# Designing a minibinder for holo-[acyl-carrier-protein] synthase

A phenylalanine sits on a β-strand of bacterial holo-[acyl-carrier-protein] synthase, offering its aromatic ring amid a patch of isoleucines, leucines and small polar residues. That surface was the target for a 68-residue minibinder.

Target sequence: MIIGIGTDIVVIDRINAAITRFGDRFLRRIFTDGEISQAQKRKSPDTGPDTGPDTGPDTGSDTGPNARFYAMRFAAKEAAWKALSPGRDQGVGWRDFEVISNPDGSPGLLFHGRAAGVFETMTNGKGKTSLSLSDDGGFALAFVVLSAS

Starting binder: MRKSFYVEVSGEDDKEVLVKFAEALAKELKKMPGKQRKRIKKKILQAMSRLLSDEEYRFFAKEFKKLL

This is the structural model for those sequences.
Amino acid sequence: MIIGIGTDIVVIDRINAAITRFGDRFLRRIFTDGEISQAQKRKSPDTGPDTGPDTGPDTGSDTGPNARFYAMRFAAKEAAWKALSPGRDQGVGWRDFEVISNPDGSPGLLFHGRAAGVFETMTNGKGKTSLSLSDDGGFALAFVVLSAS
Amino acid sequence: MRKSFYVEVSGEDDKEVLVKFAEALAKELKKMPGKQRKRIKKKILQAMSRLLSDEEYRFFAKEFKKLL
């Protein structure tokens, strides 16, 4: 049974602009420590074999390439919040949603805090989250389906 | 930043939910230029094929394509 569906499409350059303007303050307000840590561990897709651990910031391996990573997670949190909407709790915050990497490399979605409580109540503890992330032409796309068996 | 899409959950009928979602997506896609619309349409169908059962996906895809 479908409990809720949400989607979001985010302009990557707008996320890049927010990171450029507000830096760590923006990131820590929106993203979990786990998400930020994962972003910092990722190498740029255009980075070849690592030839120098000190060269991390020289190729846009920081905020520039990370903008796509963060934009997709921002879209995922928006999509997840919308999917909860039929039982929406006003105390649900950005960091109540966490995008993780499953062992097979696919994206997963964890709920924490108030979002976890809302989801538990909506689904009587039998809920499942499903997440799809992608990007296209400067946009980040996220799709969330919340279901209960 | 683009607006998020919103689907109201119908109590008993997953098909009603899927139609409303397809309608909301189609409305937003029609605001896009033709090349972008085609690319985003493909991404939507790929995502839904992963997130929905085969029966749900076939129904969603049929309704969604009719609206475009």
């Amino acid at each position: 049974m479908i409990i809720g569906i949400g989607t979001d499409i985010v302009v990557i350059d707008r996320i890049n602009a927010a990171i450029t303007r507000f830096g760590d303050r923006f990131l820590r307000r929106i993203f979990t420590d786990g998400e930020i840590s994962q972003a910092q561990k990722r190498k740029s897709p255009d980075t070849g074999p690592d030839t120098g651990p000190d060269t991390g910031p020289d190729t846009g391996s920081d905020t520039g390439p990370n903008a796509r990573f963060y934009a997709m997670r921002f879209a995922a949190k928006e999509a997840a919040w919308k999917a909860l909407s039929p039982g929406r709790d006003q105390g649900v915050g950005w960091r109540d949603f966490e995008v993780i990497s499953n062992p097979d490399g696919s994206p997963g979605l964890l709920f924490h805090g108030r979002a976890a409580g809302v989801f538990e109540t909506m689904t009587n503890g039998k809920g499942k989250t499903s997440l799809s992330l992608s990007d296209d032409g400067g946009f980040a796309l996220a799709f969330v389906v919340l279901s209960a068996s | 930043m683009r607006k998020s899409f919103y689907v109201e959950v119908s109590g008993e009928d997953d098909k009603e939910v899927l139609v409303k979602f397809a309608e909301a997506l189609a409305k937003e896609l029609k605001k896009m230029p033709g090349k972008q619309r085609k690319r985003i349409k493909k991404k939507i169908l790929q995502a839904m094929s992963r997130l929905l059962s085969d029966e749900e996906y076939r129904f969603f895809a049929k309704e969604f394509k009719k609206l475009l």

In the starting model, the binder's second helix laid I44, A47, M48 and L51 against that phenylalanine, F143, while its R39 formed a salt bridge with target D136. The first helix covered target I2, I5 and T7, and the binder's strand ran beside target T7, D8 and I9.

All structures and binding changes here were computed, and none was checked by experiment. A script chose the substitutions, and each candidate was built on the running best and compared with it. Substitutions were carried forward only when a candidate took over that place.

## 1. F5W/D14I/L52Y

Predicted binding was far weaker with F5W/D14I/L52Y. In the starting binder, F5 on the strand lay against target T7 and I9, D14 on the first helix hydrogen-bonded to the backbone of target I2, and loop residue L52 grazed target I2 and V145. The candidate could not be placed reliably. Either the larger rings or the loss of a hydrogen-bond acceptor could have been responsible.

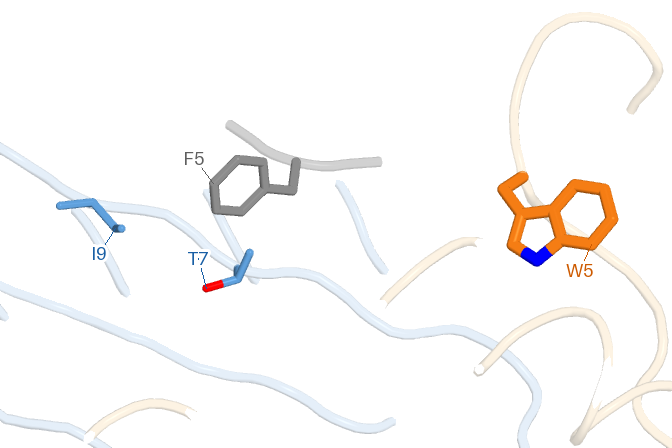
F5W laid onto the earlier pose beside target T7 and I9, with the old side chain gray, the new one orange and target residues blue. Throughout, dashed lines are the polar contacts of just the one model drawn; only those that persist from model to model count as bonds in the text.

## 2. Y6E

Y6E left predicted binding about the same. The strand's tyrosine had rested on target K82 and S85 and hydrogen-bonded to the serine, whereas glutamate only brushed K82. Elsewhere, binder E8 gained contact with K82 and binder V17 lost target I5. The ring appeared dispensable, but the starting design remained the running best.

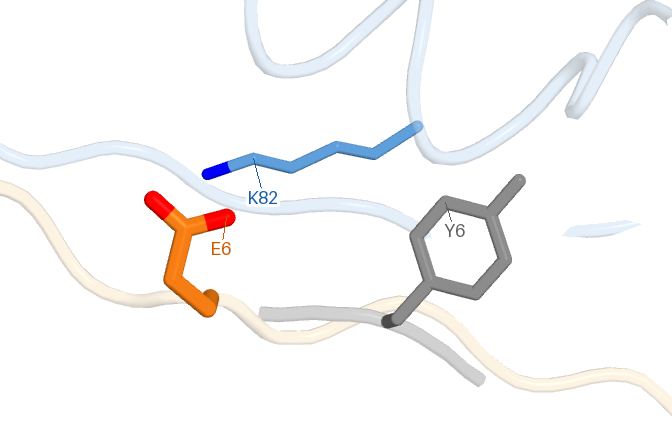
Y6E near target K82, with the old binder laid onto the new pose.

## 3. L18D/F21M/I44K

The calculation strongly disfavored L18D/F21M/I44K. On the first helix, L18 had covered target I2 and F21 had covered target I5 and T7, while I44 on the second helix met target F143. No dependable pose emerged. Burying charges against nonpolar side chains is costly and is a likely explanation, although no substitution was tested alone.

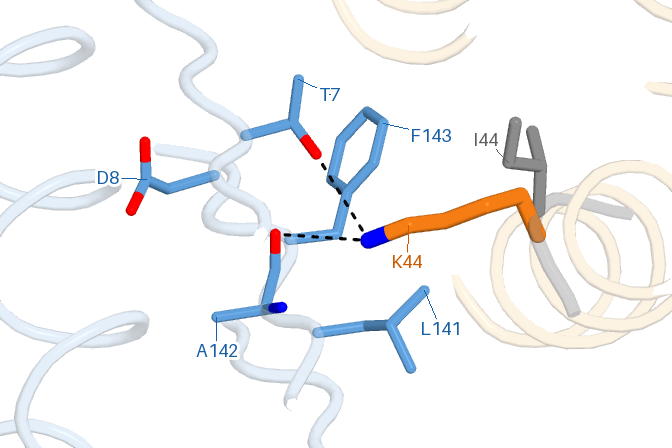
I44K with target T7, D8, L141, A142 and F143.

## 4. A47K

A47K was predicted to bind far worse. The alanine's methyl group had sat between the second helix and target F143, and with lysine there the binder found no convincing placement. A long, charged side chain probably could neither fit this snug spot nor stay hydrated in it.

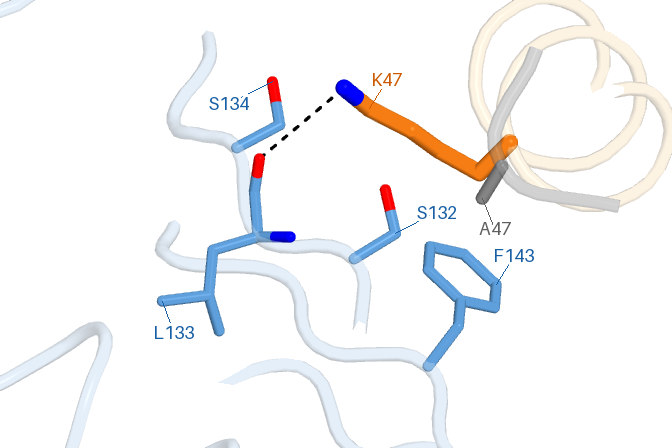
A47K with target S132, L133, S134 and F143.

## 5. L51F

Computed binding dropped sharply with L51F. At the end of the second helix, leucine had nestled among target S130, L131, S132, F143 and V145. Phenylalanine kept the position hydrophobic, yet the pose became uncertain, suggesting that this hollow had little room for a broad, rigid ring.

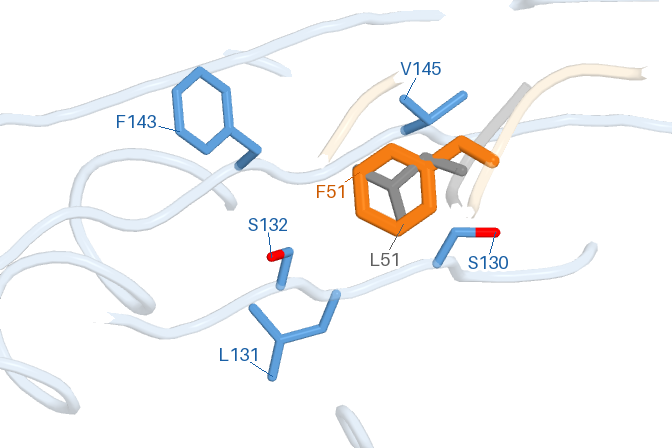
L51F among target S130, L131, S132, F143 and V145.

## 6. L18Y

L18Y was expected to reduce affinity greatly. Leucine on the first helix had made an aliphatic contact with target I2, and the tyrosine version yielded no trustworthy complex. Its extra length and polar hydroxyl may have kept the helix from settling against the target's strand.

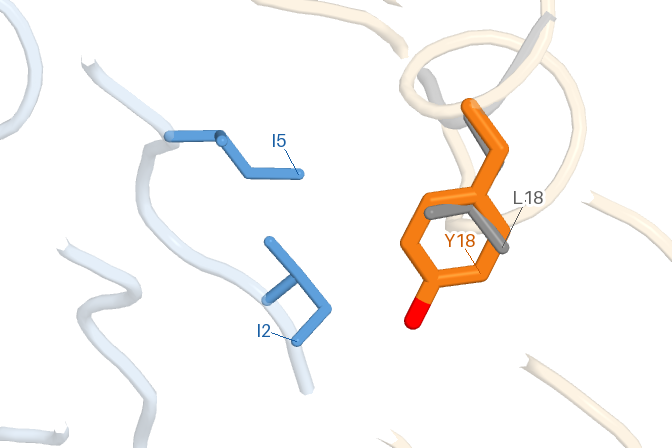
L18Y beside target I2 and I5.

## 7. M1E

Predicted binding was stronger with M1E, which became the running best. The methionine in the binder's N-terminal loop had leaned on target F74, while glutamate lightly touched target R14 instead. Attraction to the positive arginine may have helped, though so faint a contact, with no salt bridge, does not fully explain the gain.

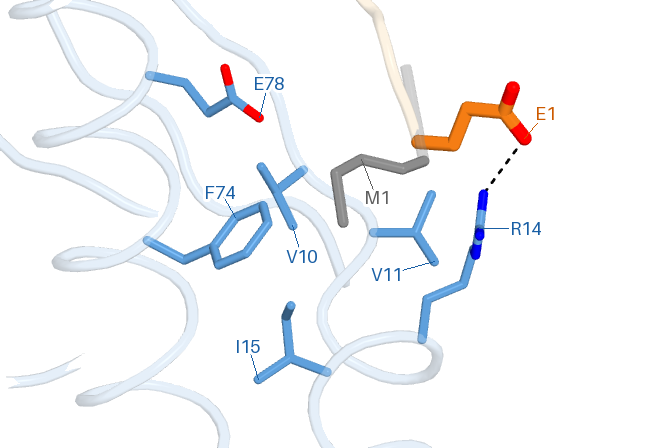
M1E with nearby target residues, including R14, F74 and E78.

## 8. E1K/L25R/E56V

E1K/L25R/E56V was predicted to bind worse. Lysine at binder position 1 lost the light contact with target R14, and V56 on the third helix lost a similar one with target I2. R25 on the first helix pressed more closely on target T7 than leucine had, and the pose shifted. All three substitutions made the binder more positive, but their effects could not be separated.

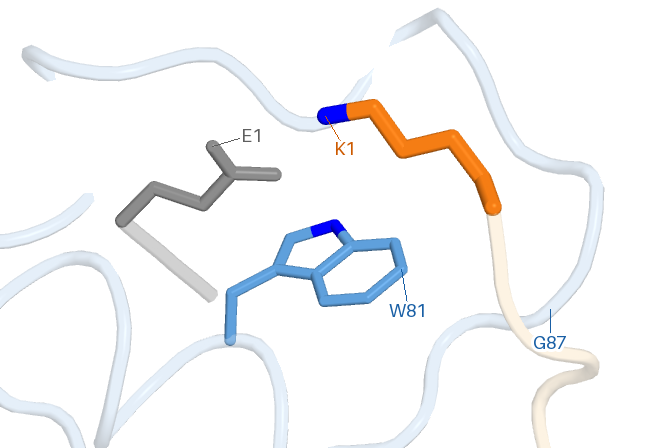
E1K near target W81 and G87, with the old binder laid onto the new pose.

## 9. D14A

With D14A, computed binding went down steeply. Aspartate on the first helix had lain against target M1 and I2 and hydrogen-bonded to the I2 backbone. Alanine only skimmed those residues, and its side chain cannot form that bond. This single change suggested that D14 pinned the helix to the start of the target's strand.

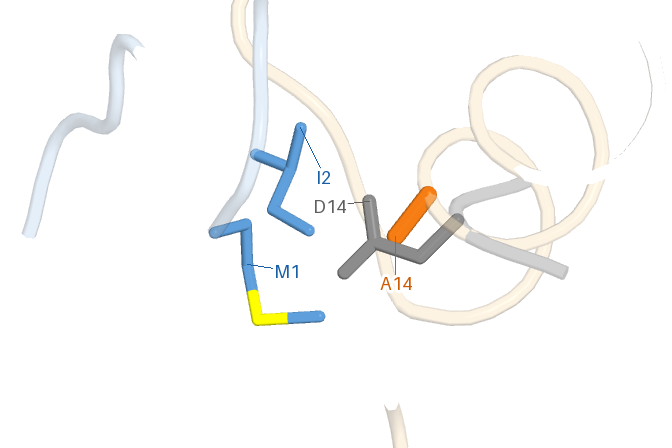
D14A beside target M1 and I2.

## 10. E1V/Q36E/I44F

E1V/Q36E/I44F was heavily disfavored by the calculation. Binder V1 grazed target V11 in place of R14. On the second helix, E36 sat more firmly on target F139 than glutamine had, and F44 reached target I9 as well as F143. These added contacts do not explain the result. Crowding by the new ring or removal of the terminal glutamate may have outweighed them.

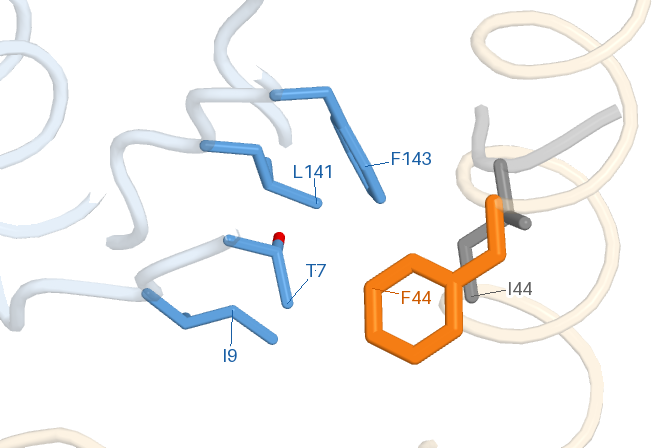
I44F with target T7, I9, L141 and F143.

## 11. R2H

R2H made no appreciable difference to predicted binding and was not kept. Arginine in the N-terminal loop had lacked a consistent partner, whereas histidine rested against target R14. A new contact on a flexible end may be worth little, since holding that end still has a cost.

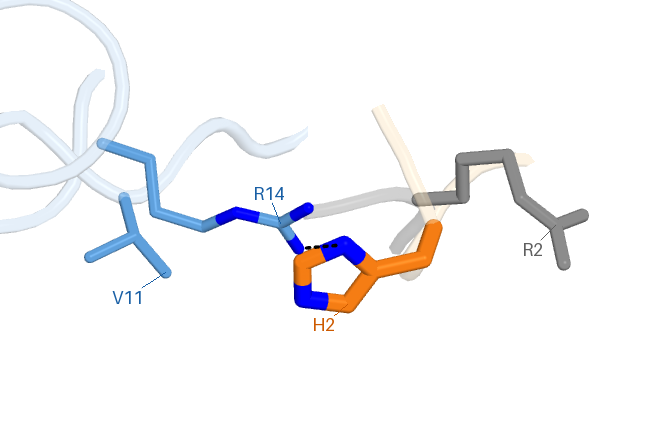
R2H near target V11 and R14.

## 12. L51N

Predicted binding was much weaker for L51N. Leucine had filled the hollow formed by target S130, L131, S132, F143 and V145, and asparagine left the binder without a reliable pose. The two side chains are similar in size, so polarity was the likelier problem. Despite its serines, the hollow seemed to prefer a nonpolar occupant.

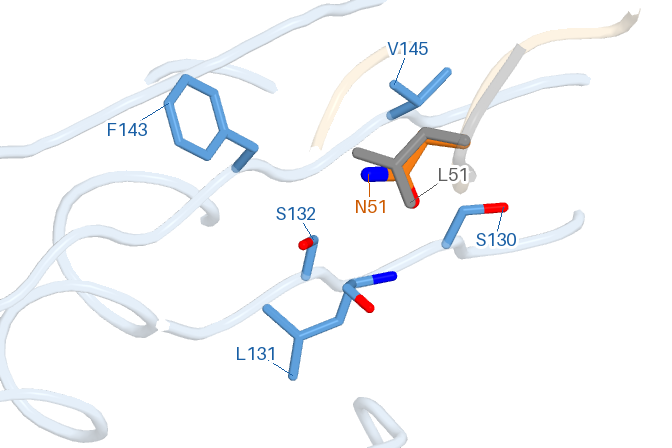
L51N among target S130, L131, S132, F143 and V145.

## 13. Q36L/R39K/L52Y

A large reduction in affinity was expected from Q36L/R39K/L52Y. Binder Q36 had only brushed target F139, and L52 had done likewise with target I2 and V145, but R39 had held the salt bridge to target D136. The new complex was too uncertain to read. Lysine keeps the charge but lacks arginine's reach and forked hydrogen bonding. L52Y, shared with candidate 1, was another suspect, though never isolated.

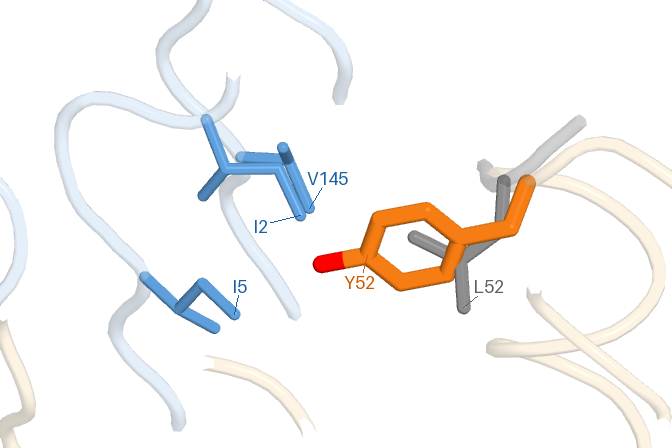
L52Y with target I2, I5 and V145.

## 14. K3I/K20V/E63V

Computed binding went down with K3I/K20V/E63V. None of the original residues had a lasting target contact. Isoleucine on the strand gained target I9 and F139, while the valines on the first and third helices stayed out of the interface. The contacts do not account for the loss, but valine is a poor helix former and may have unsettled the binder's fold.

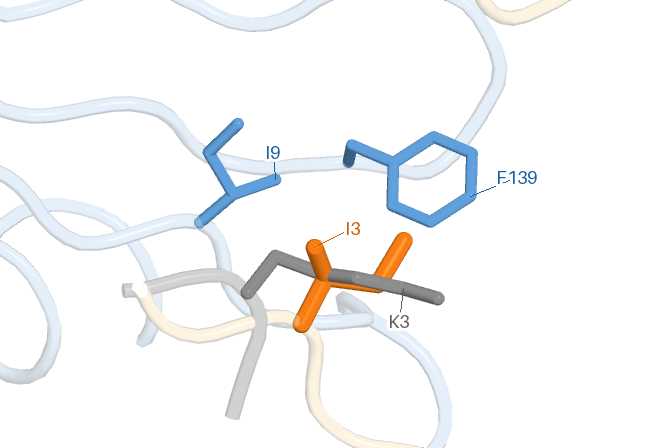
K3I beside target I9 and F139.

## 15. Y6G

The calculation favored Y6G, and it joined M1E in the running best. Tyrosine had leaned on target K82, whereas glycine made only glancing contact with target T7, D8 and K82, so the contacts offer no clear reason. Since glutamate here had been neutral, removing the side chain altogether may have given the strand room or flexibility to settle.

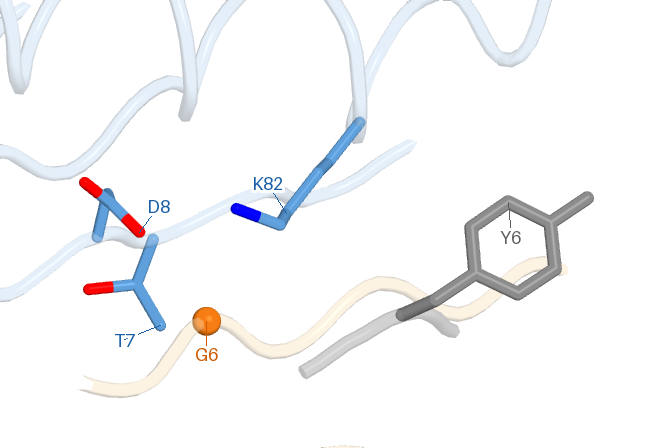
Y6G near target T7, D8 and K82, with the old binder laid onto the new pose.

## 16. A47G

A47G was expected to reduce affinity. Alanine had sat firmly on target F143, but glycine scarcely reached that ring or target S132, and binder K43 lost its contact with target L141. Glycine also tends to loosen helices. Together with A47K, this pointed to a space well matched to a methyl group.

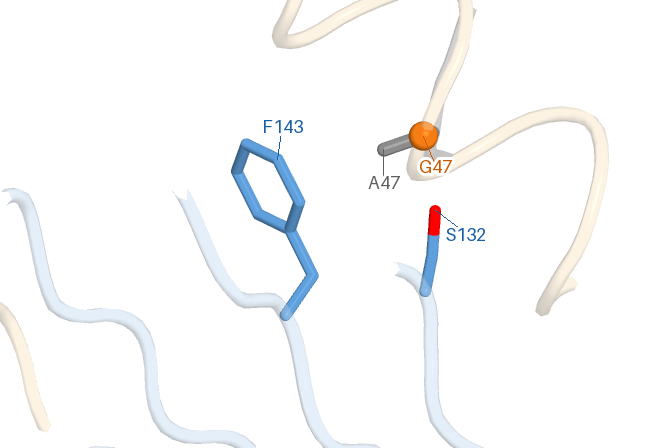
A47G beside target S132 and F143.

## 17. E8D

The E8D candidate was predicted to bind worse. Glutamate in the loop after the binder's strand had lain against target K82. Aspartate kept no stable target contact, and the pose moved. It carries the same charge on a chain one methylene shorter, so reach probably mattered here.

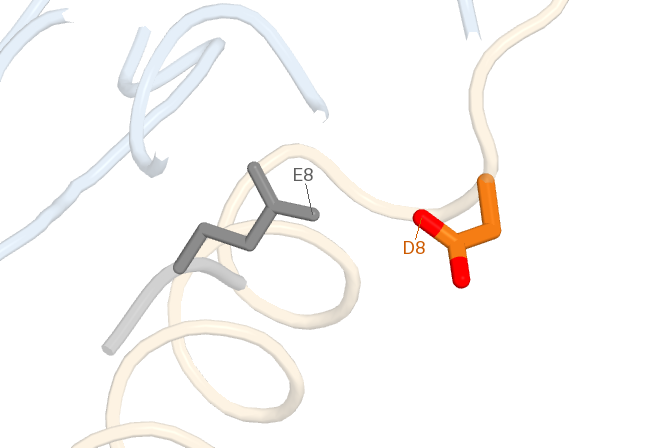
E8D with the old binder laid onto the new pose and no target residue close enough to draw.

## 18. K3I/I40M/L51V

Predicted binding was far stronger with K3I/I40M/L51V, and all three entered the running best. Binder K3 had only skimmed target I9, V11 and F139, whereas isoleucine lay against I9 and formed a backbone-to-backbone hydrogen bond with it. On the second helix, position 40 switched from target L141 to I9. The smaller V51 kept target S130, L131, S132 and V145 but gave up F143.

Elsewhere, binder R2 gained salt bridges to target D8 and E78 and a contact with target V10, while binder Q36 and K43 let go of target F139 and L141, respectively. Isoleucine suits β-strands and may have extended the pairing enough to position R2. However, K3I also appeared in the disfavored candidate 14, and the credit belongs to the combination.

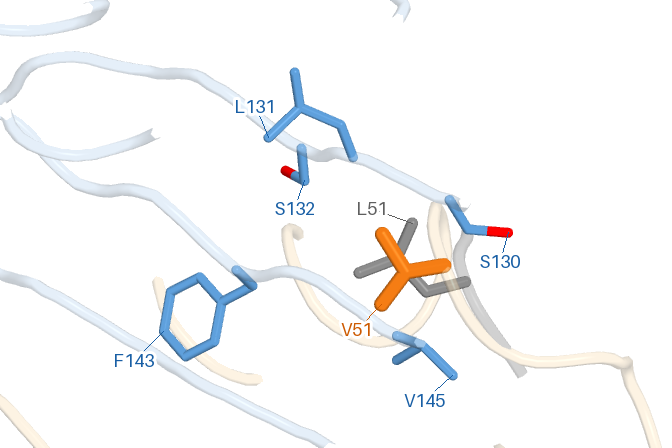
L51V among target S130, L131, S132, F143 and V145.

## 19. R2N

R2N lowered computed binding. Arginine had bridged to target D8 and E78 and rested on target V10, despite the like charge of target R14 nearby. Asparagine instead touched target I9 and hydrogen-bonded to its backbone, apparently too little to replace the salt bridges. That would also explain why R2H had been neutral before those bridges formed.

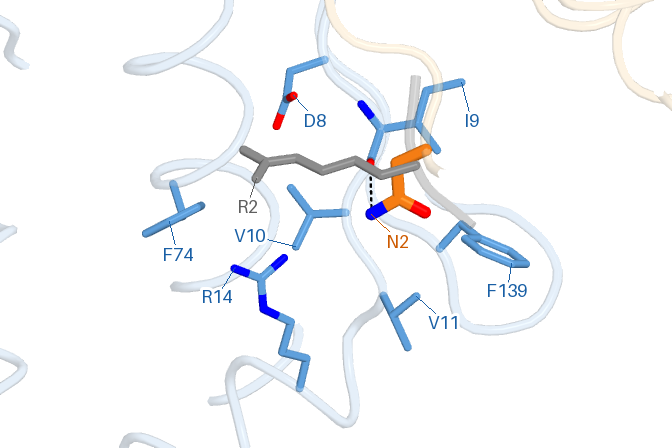
R2N with nearby target residues, including D8, I9, V10 and R14.

## The overall best design

Candidate 18 was the overall best, carrying M1E/K3I/Y6G/I40M/L51V. It was predicted to bind far better than the starting design, and its interface was modelled with confidence.

Final binder: ERISFGVEVSGEDDKEVLVKFAEALAKELKKMPGKQRKRMKKKILQAMSRVLSDEEYRFFAKEFKKLL

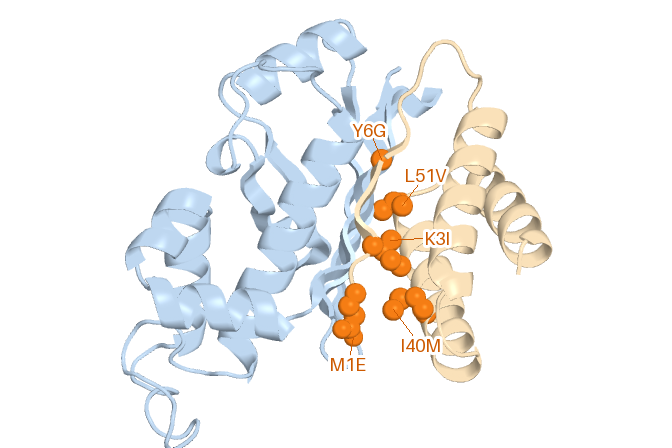
The final complex, with the target pale blue, the binder pale orange and side chains that differ from the start as orange spheres.

## What this target wants from a binder

The predictions favored a binder strand paired with the target's own. In the final model, binder I3, F5 and V7 made backbone hydrogen bonds with target I9, T7 and I5. Around that pairing, the preferred binder had glutamate at position 1, arginine at 2 for target D8 and E78, glycine at 6, and glutamate rather than the shorter aspartate at 8.

They also favored a closely fitted nonpolar face on the helices. Binder F21, L25, I44, A47 and M48 surrounded target F143, with alanine preferred at 47 over glycine or lysine. Binder M40 met target I9, L18 covered target I2, and a modest aliphatic residue at 51, leucine or valine, suited the hollow by target V145. Polar anchors flanked this face: binder D14 on the backbone of target I2, and binder R39, never tested alone, on target D136.

The predictions argued against aromatic rings at binder positions 18 and 51, charged or polar residues within the nonpolar face, and removing D14 or a salt-bridged R2. Extra contacts alone did not ensure stronger predicted binding, and the size and polarity of each side chain appeared to matter more.